Target, 7,8-dihydroneopterin aldolase from Alphaproteobacteria: MKQKIFIENFKTFASIGVYEHEKKDKQEIIINLEIILKKNKNLILDKLNNVSDYGQFRKIILNVIDFTHYNLLETLCDEIVKKIIKIDSVKKVKIKITKPKAFKDCEVSVQFSNN

Starting binder, a 112-residue nanobody: EVQLVESGGGLVQAGGSLRLSCVASGITIDSGPMAWYRQPPGNERDWVATISKRSTAYADSVKGRFTVSRDNAKNTLYLQMNSLEPEDTATYYCWDEYNAIWGQGTLVTVSS

In silico complex, binder last:
Amino acid sequence: MKQKIFIENFKTFASIGVYEHEKKDKQEIIINLEIILKKNKNLILDKLNNVSDYGQFRKIILNVIDFTHYNLLETLCDEIVKKIIKIDSVKKVKIKITKPKAFKDCEVSVQFSNN
Amino acid sequence: EVQLVESGGGLVQAGGSLRLSCVASGITIDSGPMAWYRQPPGNERDWVATISKRSTAYADSVKGRFTVSRDNAKNTLYLQMNSLEPEDTATYYCWDEYNAIWGQGTLVTVSS
């Protein structure tokens, strides 16, 4: 049986974009993450497993965002997916990152997944 | 037990200054992203400022007036608020983004 974990509408701020004002200031981004876990028969404790699973993904995202300035949303997506897929319990990762203020009249999103 | 405790709020006249403190216990706040939020009366919590390992960021409404900083030796986050306006009246909350922990809040009232 496959277990899915979702992190939805995670608002944070990132240094991202090619323009000079984007290199000076962080901008709001919205992150949606879907993770499919590998089957695991050796459950340890129900309390500890739940907190550890989604908390660690959220922390990975924050660490990747803080690591450097990114010129492209695609690069940020790729770096997050690379880190998360290295976790032994993770089978698949899908991430969508949105710049909600990219334009006055629309938002811009990039979506990545590993296969 | 993990706690964030804010202090330094109070009543101040417009144009004045306050410095808010957020003391962490049970965790260290030396490298993870920390933030200040505020909740005006009858409204939702609004982001004010973030400090991370690399940088700081501020809401447009407070740029040039507020400064966020961190003292690792005291495990304390600060918000220096200058040129206060009545619109800055709110309960101010410390947010440890990395650990997802809120403080209890400290009230700031700015009179005209």
């Amino acid at each position: 049986m496959k277990q899915k974990i979702f992190i939805e509408n995670f608002k944070t701020f990132a240094s991202i974009g090619v323009y000079e004002h984007e290199k000076k200031d962080k901008q709001e981004i919205i992150i949606n993450l879907e993770i499919i876990l590998k089957k695991n028969k050796n459950l340890i404790l129900d309390k500890l497993n739940n907190v550890s699973d989604y908390g660690q993904f959220r922390k990975i995202i924050l660490n990747v965002i803080d690591f450097t300035h990114y010129n492209l949303l695609e690069t940020l997506c790729d770096e997050i997916v690379k880190k998360i897929i290295k976790i032994d319990s993770v089978k698949k990762v899908k991430i969508k990152i949105t710049k909600p203020k990219a334009f006055k009249d629309c938002e811009v999103s990039v979506q990545f997944s590993n296969n | 037990e993990v706690q964030l405790v804010e202090s330094g709020g109070g009543l101040v006249q417009a144009g004045g200054s306050l410095r808010l403190s957020c003391v962490a216990s049970g965790i260290t706040i030396d490298s993870g992203p920390m933030a200040w939020y505020r909740q005006p009366p009858g409204n939702e919590r609004d982001w004010v400022a973030t400090i991370s390992k690399r940088s700081t960021a501020y809401a447009d409404s407070v740029k040039g007036r507020f400064t966020v900083s961190r003292d690792n030796a005291k495990n304390t986050l600060y918000l220096q608020m200058n040129s206060l306006e009545p619109e800055d009246t709110a309960t101010y909350y410390c947010w440890d983004e990395y650990n997802a922990i809120w403080g209890q809040g400290t009230l700031v009232t700015v009179s005209s």

The site on the target combined a strand (F10 to F13), a helical face (R58 to F67) and loop residues including K26 and T68. Numbering is sequential along each chain, with no antibody scheme applied. All structures and binding changes here were computed by a model assessing predicted interfaces, and none was measured.

The nanobody's framework residue W47 lay against target F13. In CDR2, S52 hydrogen-bonded to target K26, A57 rested against the same lysine, and R54 met target T68. In CDR3, E97 and Y98 engaged the helix, with E97 also reaching the strand. Each candidate was compared with its parent, the best design up to that point.

## Candidate 1: Y98K

Y98K was predicted to bind more weakly. The tyrosine had rested against target K59 and hydrogen-bonded to target N63, while its backbone bonded to target R58. The candidate could not be placed reliably, but a lysine beside two basic residues plausibly brought repulsion. The starting design remained the parent.

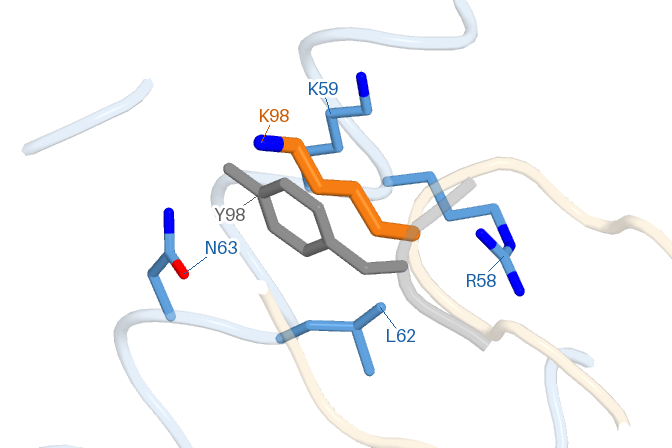
Y98K overlaid on the parent's pose near target R58, K59, L62 and N63, with the old side chain gray, the new one orange and target residues blue. Dashes in these pictures mark polar contacts in a single prediction; some don't hold up in repeat predictions, and the text doesn't count them.

## Candidate 2: S52F/Y98S

With S52F/Y98S, the modelled interaction got weaker. Phenylalanine removed the hydroxyl that had bonded to target K26, and serine at 98 offered little surface to replace the ring against target K59. The pose was uncertain, and either substitution could have been responsible. Neither was kept.

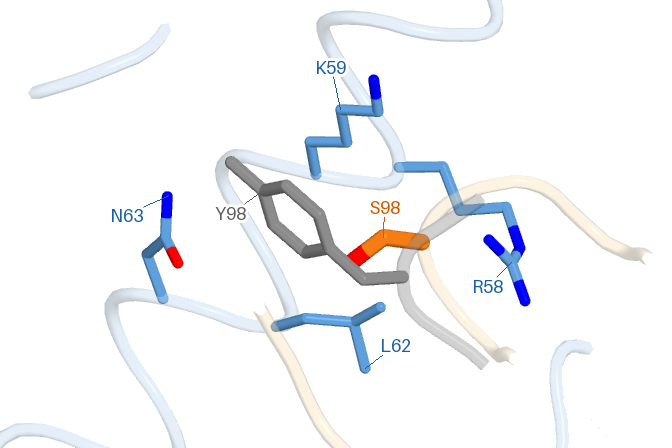
Y98S superimposed on the parent's pose, with target R58, K59, L62 and N63.

## Candidate 3: K53D

K53D was expected to hurt and was dropped. This CDR2 lysine had only grazed target D66, yet reversing its charge left no dependable binding orientation. An aspartate so close to another carboxylate probably turned a mild attraction into repulsion.

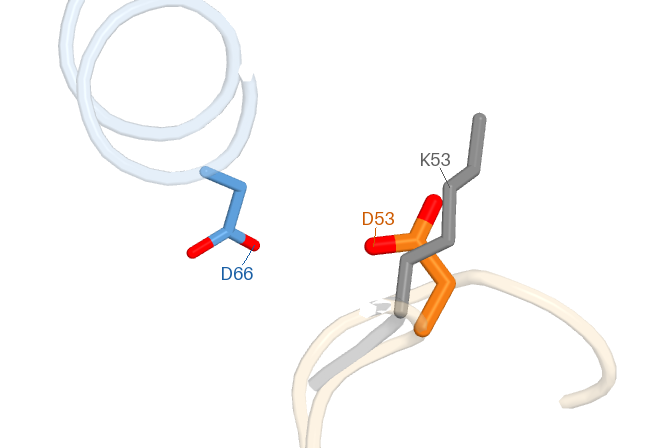
K53D overlaid on the parent's pose beside target D66.

## Candidate 4: R54W/Y98Q

R54W/Y98Q lowered predicted affinity and was set aside. A rigid indole replaced the flexible arginine against target T68, while a polar amide replaced the ring against target K59. Both could have disturbed packing, but without a trustworthy pose their effects could not be separated.

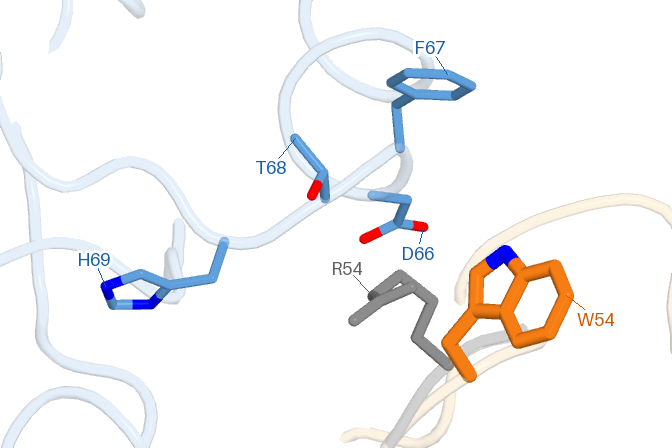
R54W superimposed on the parent's pose near target D66, F67, T68 and H69.

## Candidate 5: S52F/A100L

The pair S52F/A100L was predicted to bind more weakly, leaving the parent unchanged. It again removed the serine hydroxyl bonded to target K26, and it enlarged a CDR3 alanine that had just brushed target R58. Lost bonding or crowding might have been responsible, although the new contacts were unresolved.

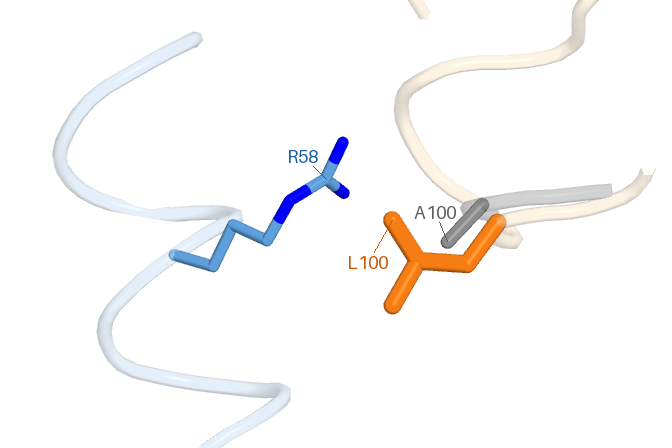
A100L overlaid on the parent's pose next to target R58.

## Candidate 6: K53R/Y98M

K53R/Y98M was predicted to bind more tightly and became the parent. Arginine kept the positive charge and the light contact with target D66. Methionine lost the tyrosine's hydrogen bonds to target R58 and N63, but retained contact with K59 and added L62. Its flexible, nonpolar side chain plausibly suited the leucine and the lysine's hydrocarbon stem, though neither substitution was tested alone.

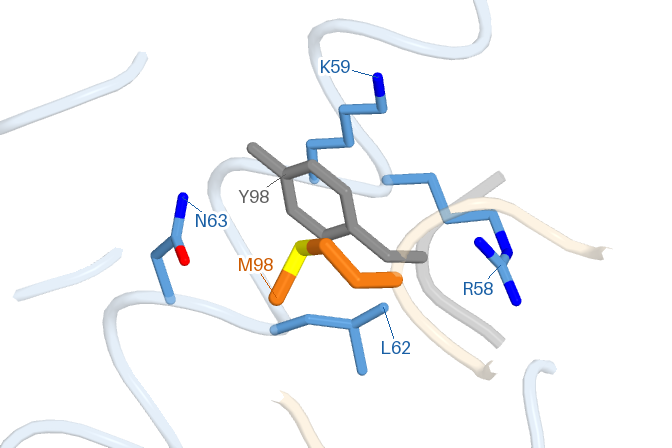
Y98M with target R58, K59, L62 and N63.

## Candidate 7: T50D/R53A

T50D/R53A made the modelled interaction much weaker and was discarded. It put a carboxylate where a CDR2 threonine had skirted target F13, and removed the positive charge near target D66. No reliable pose emerged. Both substitutions looked chemically unfavorable, since an acid is a poor partner for an aromatic face and alanine cannot pair with an aspartate.

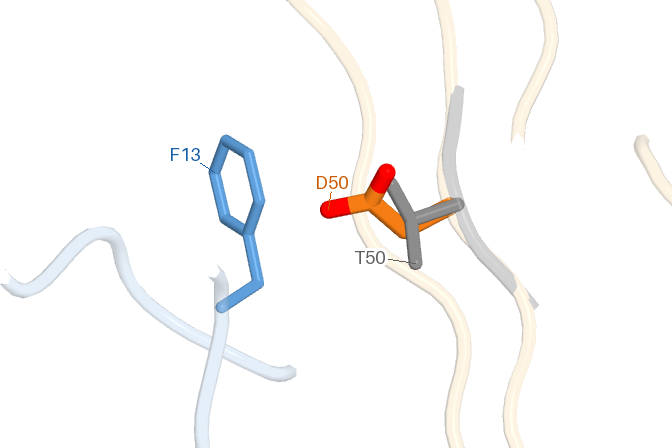
T50D superimposed on the parent's pose beside target F13.

## Candidate 8: S52P/A57Y

S52P/A57Y was expected to hurt, so the parent stood. Its S52 hydrogen-bonded to target K26 and D66, and its A57 lay against K26. Proline would remove the hydroxyl and constrain the loop, while tyrosine would need much more room than alanine. The model could not settle the complex, leaving both explanations open.

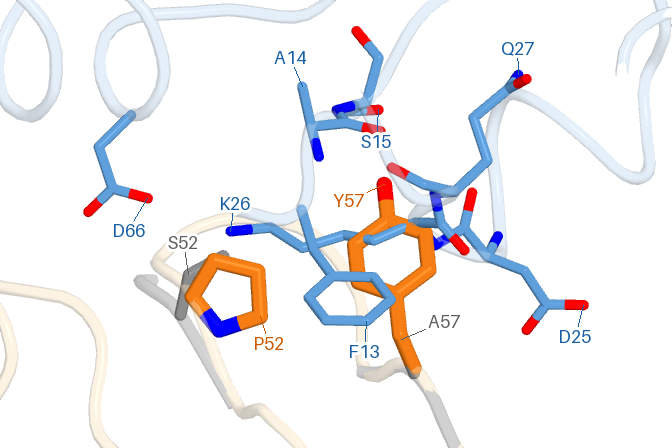
S52P and A57Y overlaid on the parent's pose, with target residues including F13, D25, K26 and D66.

## Candidate 9: T56V

T56V left predicted binding essentially unchanged and was not adopted. The CDR2 threonine had made glancing contact with target D25 and K26, and valine did likewise with K24 and K26. Exchanging a hydroxyl for a methyl apparently mattered little at this edge.

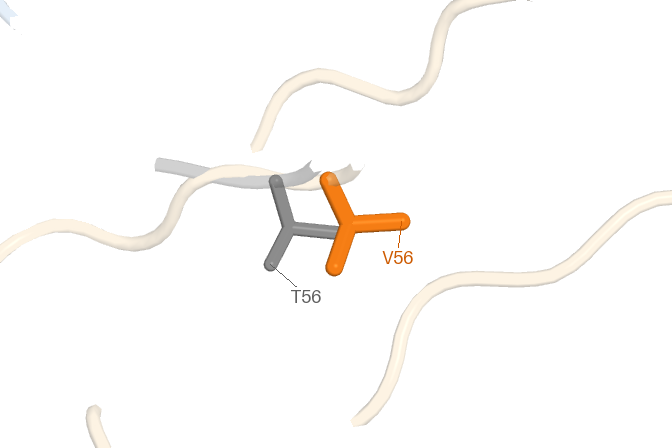
T56V, with no target residue close enough to be drawn.

## Candidate 10: T56Y

T56Y was likewise expected to make little difference. Despite its size, tyrosine only skimmed target D25 and K26, as threonine had. The position seemed to have room for a ring but no surface to reward it, and T56 stayed.

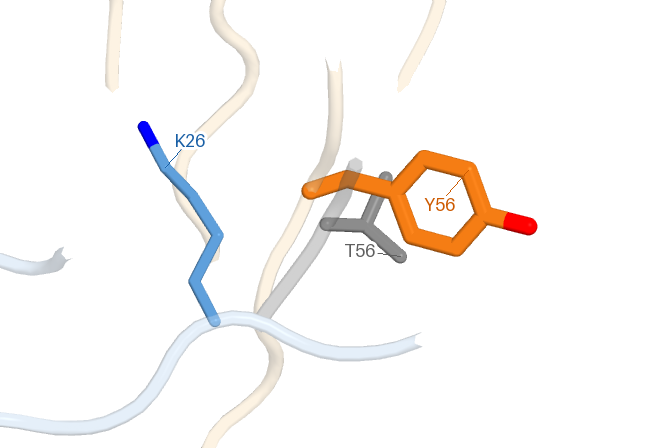
T56Y near target K26.

## Candidate 11: A100H

A100H weakened the modelled interaction and was not kept. The alanine's slight contact with target R58 did little to explain this, and the histidine's contacts were uncertain. Because no other substitution was present, the result suggested that this position had limited room for a ring.

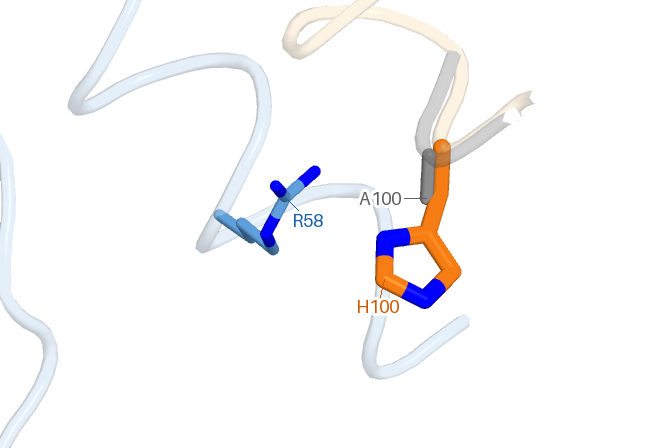
A100H beside target R58.

## Candidate 12: P33L/R53L

P33L/R53L was predicted to bind far more weakly and was dropped. Both P33 in CDR1 and R53 in CDR2 had lain at the fringe of target D66. Two leucines would crowd that acid with hydrocarbon, remove its positive neighbor and release the proline's constraint on CDR1. The pose was unreliable, so the loss could not be assigned to either.

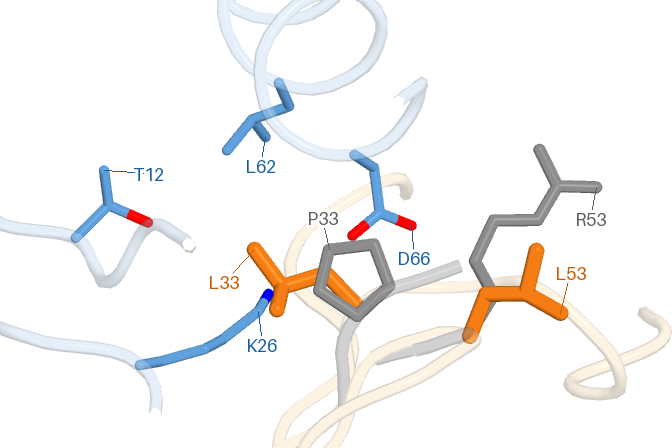
P33L and R53L superimposed on the parent's pose, with target T12, K26, L62 and D66.

## Candidate 13: E97N

E97N was expected to hurt severely, and the glutamate was retained. E97 had bridged strand and helix, hydrogen-bonding to target T12, lying against L62 and bonding to R58 through its own backbone. Asparagine gave no dependable pose. Being shorter and neutral, it probably lacked the reach or charge needed to hold that arrangement.

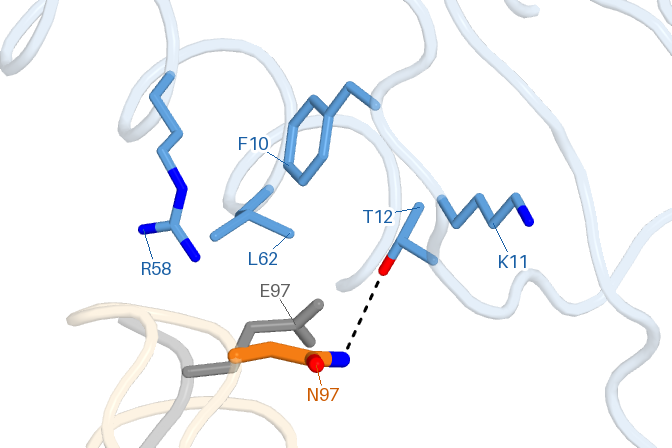
E97N with target F10, K11, T12, R58 and L62.

## Candidate 14: T50H

With T50H the modelled interaction got stronger, and this candidate became the parent. Threonine had scarcely reached target F13, whereas histidine settled against both F13 and K26. The imidazole probably filled unused space with a ring suited to both an aromatic and a polar neighbor.

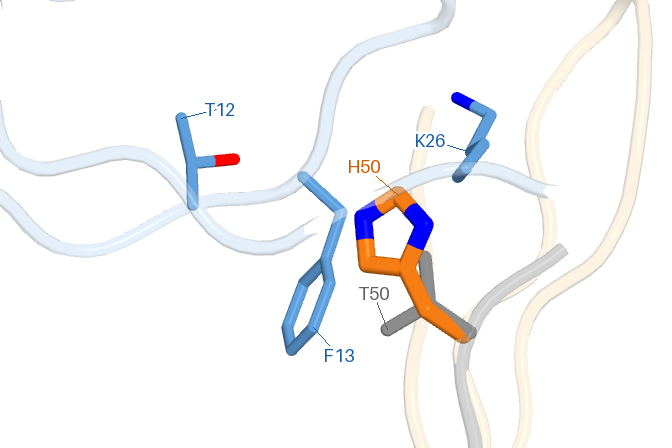
T50H with target T12, F13 and K26.

## Candidate 15: N99E

N99E produced no appreciable change in predicted affinity and was not carried forward. The CDR3 asparagine had hardly met target K59, while glutamate formed a salt bridge with it. The cost of stripping water from both charges and immobilizing two flexible side chains may have cancelled the attraction.

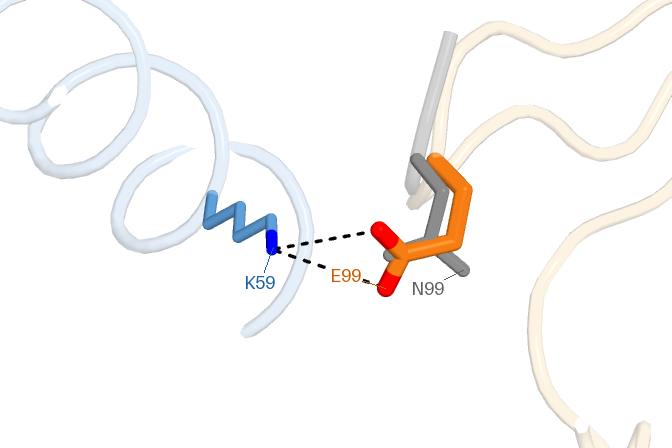
N99E beside target K59.

## Candidate 16: S52I/R53K

S52I/R53K was predicted to bind more weakly, and the parent was retained. Its S52 hydrogen-bonded to target K26 and D66, and its R53 backbone now bonded to D66. Isoleucine removed the hydroxyl, while lysine kept the charge but lost the guanidinium group. The geometry was uncertain. Every replacement of S52 had accompanied a predicted loss, though always alongside another substitution.

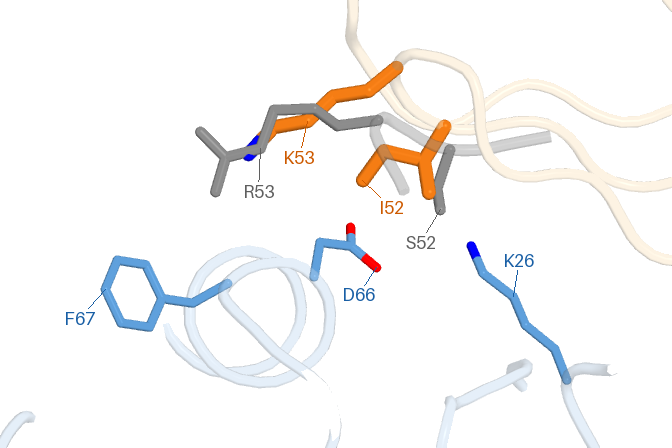
S52I and R53K with target K26, D66 and F67.

## Candidate 17: S55G

S55G was predicted to bind far more tightly and became the parent. The CDR2 serine had rested against target K26, whereas glycine hydrogen-bonded to it through the backbone. Elsewhere, binder H50 gained a hydrogen bond to K26, and binder R54 reached target S15 and bonded to the backbone of target D66. Binder A57 lost its contact with K26. Glycine's small size and conformational freedom probably let the whole loop seat more closely.

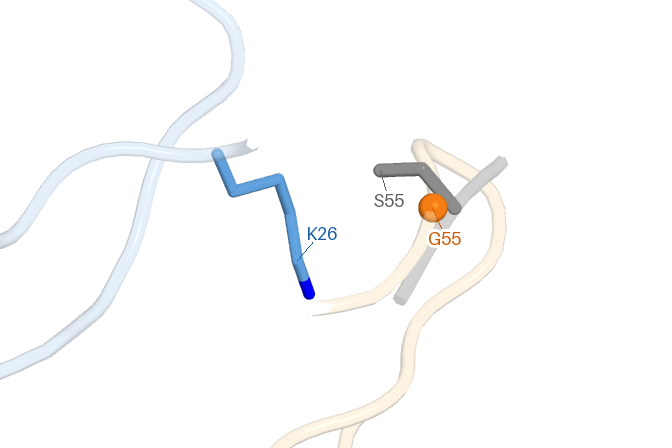
S55G next to target K26.

## Candidate 18: E97F

E97F made the modelled interaction much weaker and was rejected. Phenylalanine might have complemented target L62, but its side chain could not reproduce the glutamate's hydrogen bond to target T12, and no convincing pose was found. Together with E97N, this suggested that neither polarity nor hydrophobic bulk alone was sufficient here.

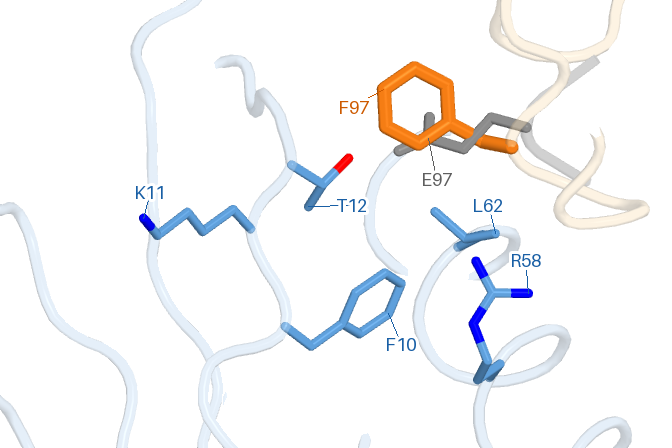
E97F with target F10, K11, T12, R58 and L62.

## The resulting design

The best design was candidate 17, carrying T50H/K53R/S55G/Y98M: EVQLVESGGGLVQAGGSLRLSCVASGITIDSGPMAWYRQPPGNERDWVAHISRRGTAYADSVKGRFTVSRDNAKNTLYLQMNSLEPEDTATYYCWDEMNAIWGQGTLVTVSS

It was predicted to bind far more tightly than the starting nanobody, with moderate confidence in the interface. Binder R53 now formed a salt bridge with target D66, and the M98 backbone bonded to target R58, as the tyrosine's once had.

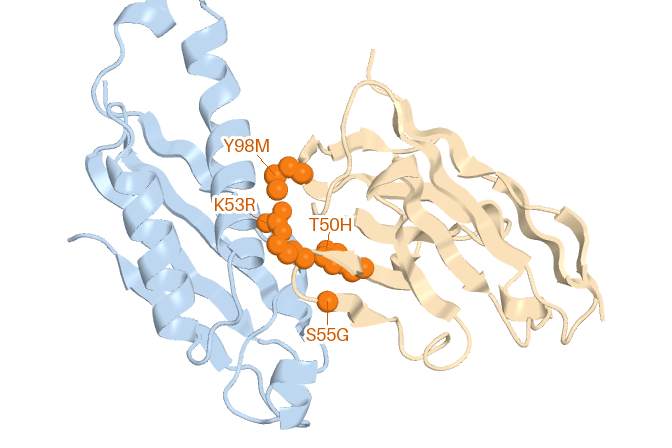
The final complex, with the target pale blue, the binder pale orange and side chains that differ from the start shown as orange spheres.

## What the target asked of a binder

The predictions favored a close-fitting CDR2 around target K26, with hydrogen bonds from binder H50, S52 and the backbone of G55 and T56. Glycine at 55 gave the largest modelled gain, and histidine at 50 also joined W47 and A57 against target F13. Near target D66, the preferred designs kept a positive residue at 53, ultimately arginine, while binder R54 extended across target S15 and D66 to T68.

In CDR3, the predictions strongly favored glutamate at 97, spanning target T12, R58 and L62. Nonpolar surface at 98 appeared to suit target K59 and L62, although methionine's individual contribution was never isolated.

The computed results argued against replacing E97, or introducing aspartate at 53, lysine at 98 or histidine at 100. On evidence from paired substitutions only, they also discouraged removing the S52 hydroxyl or making position 53 nonpolar. Other side chains tried at 56 and a salt bridge from 99 brought no predicted benefit.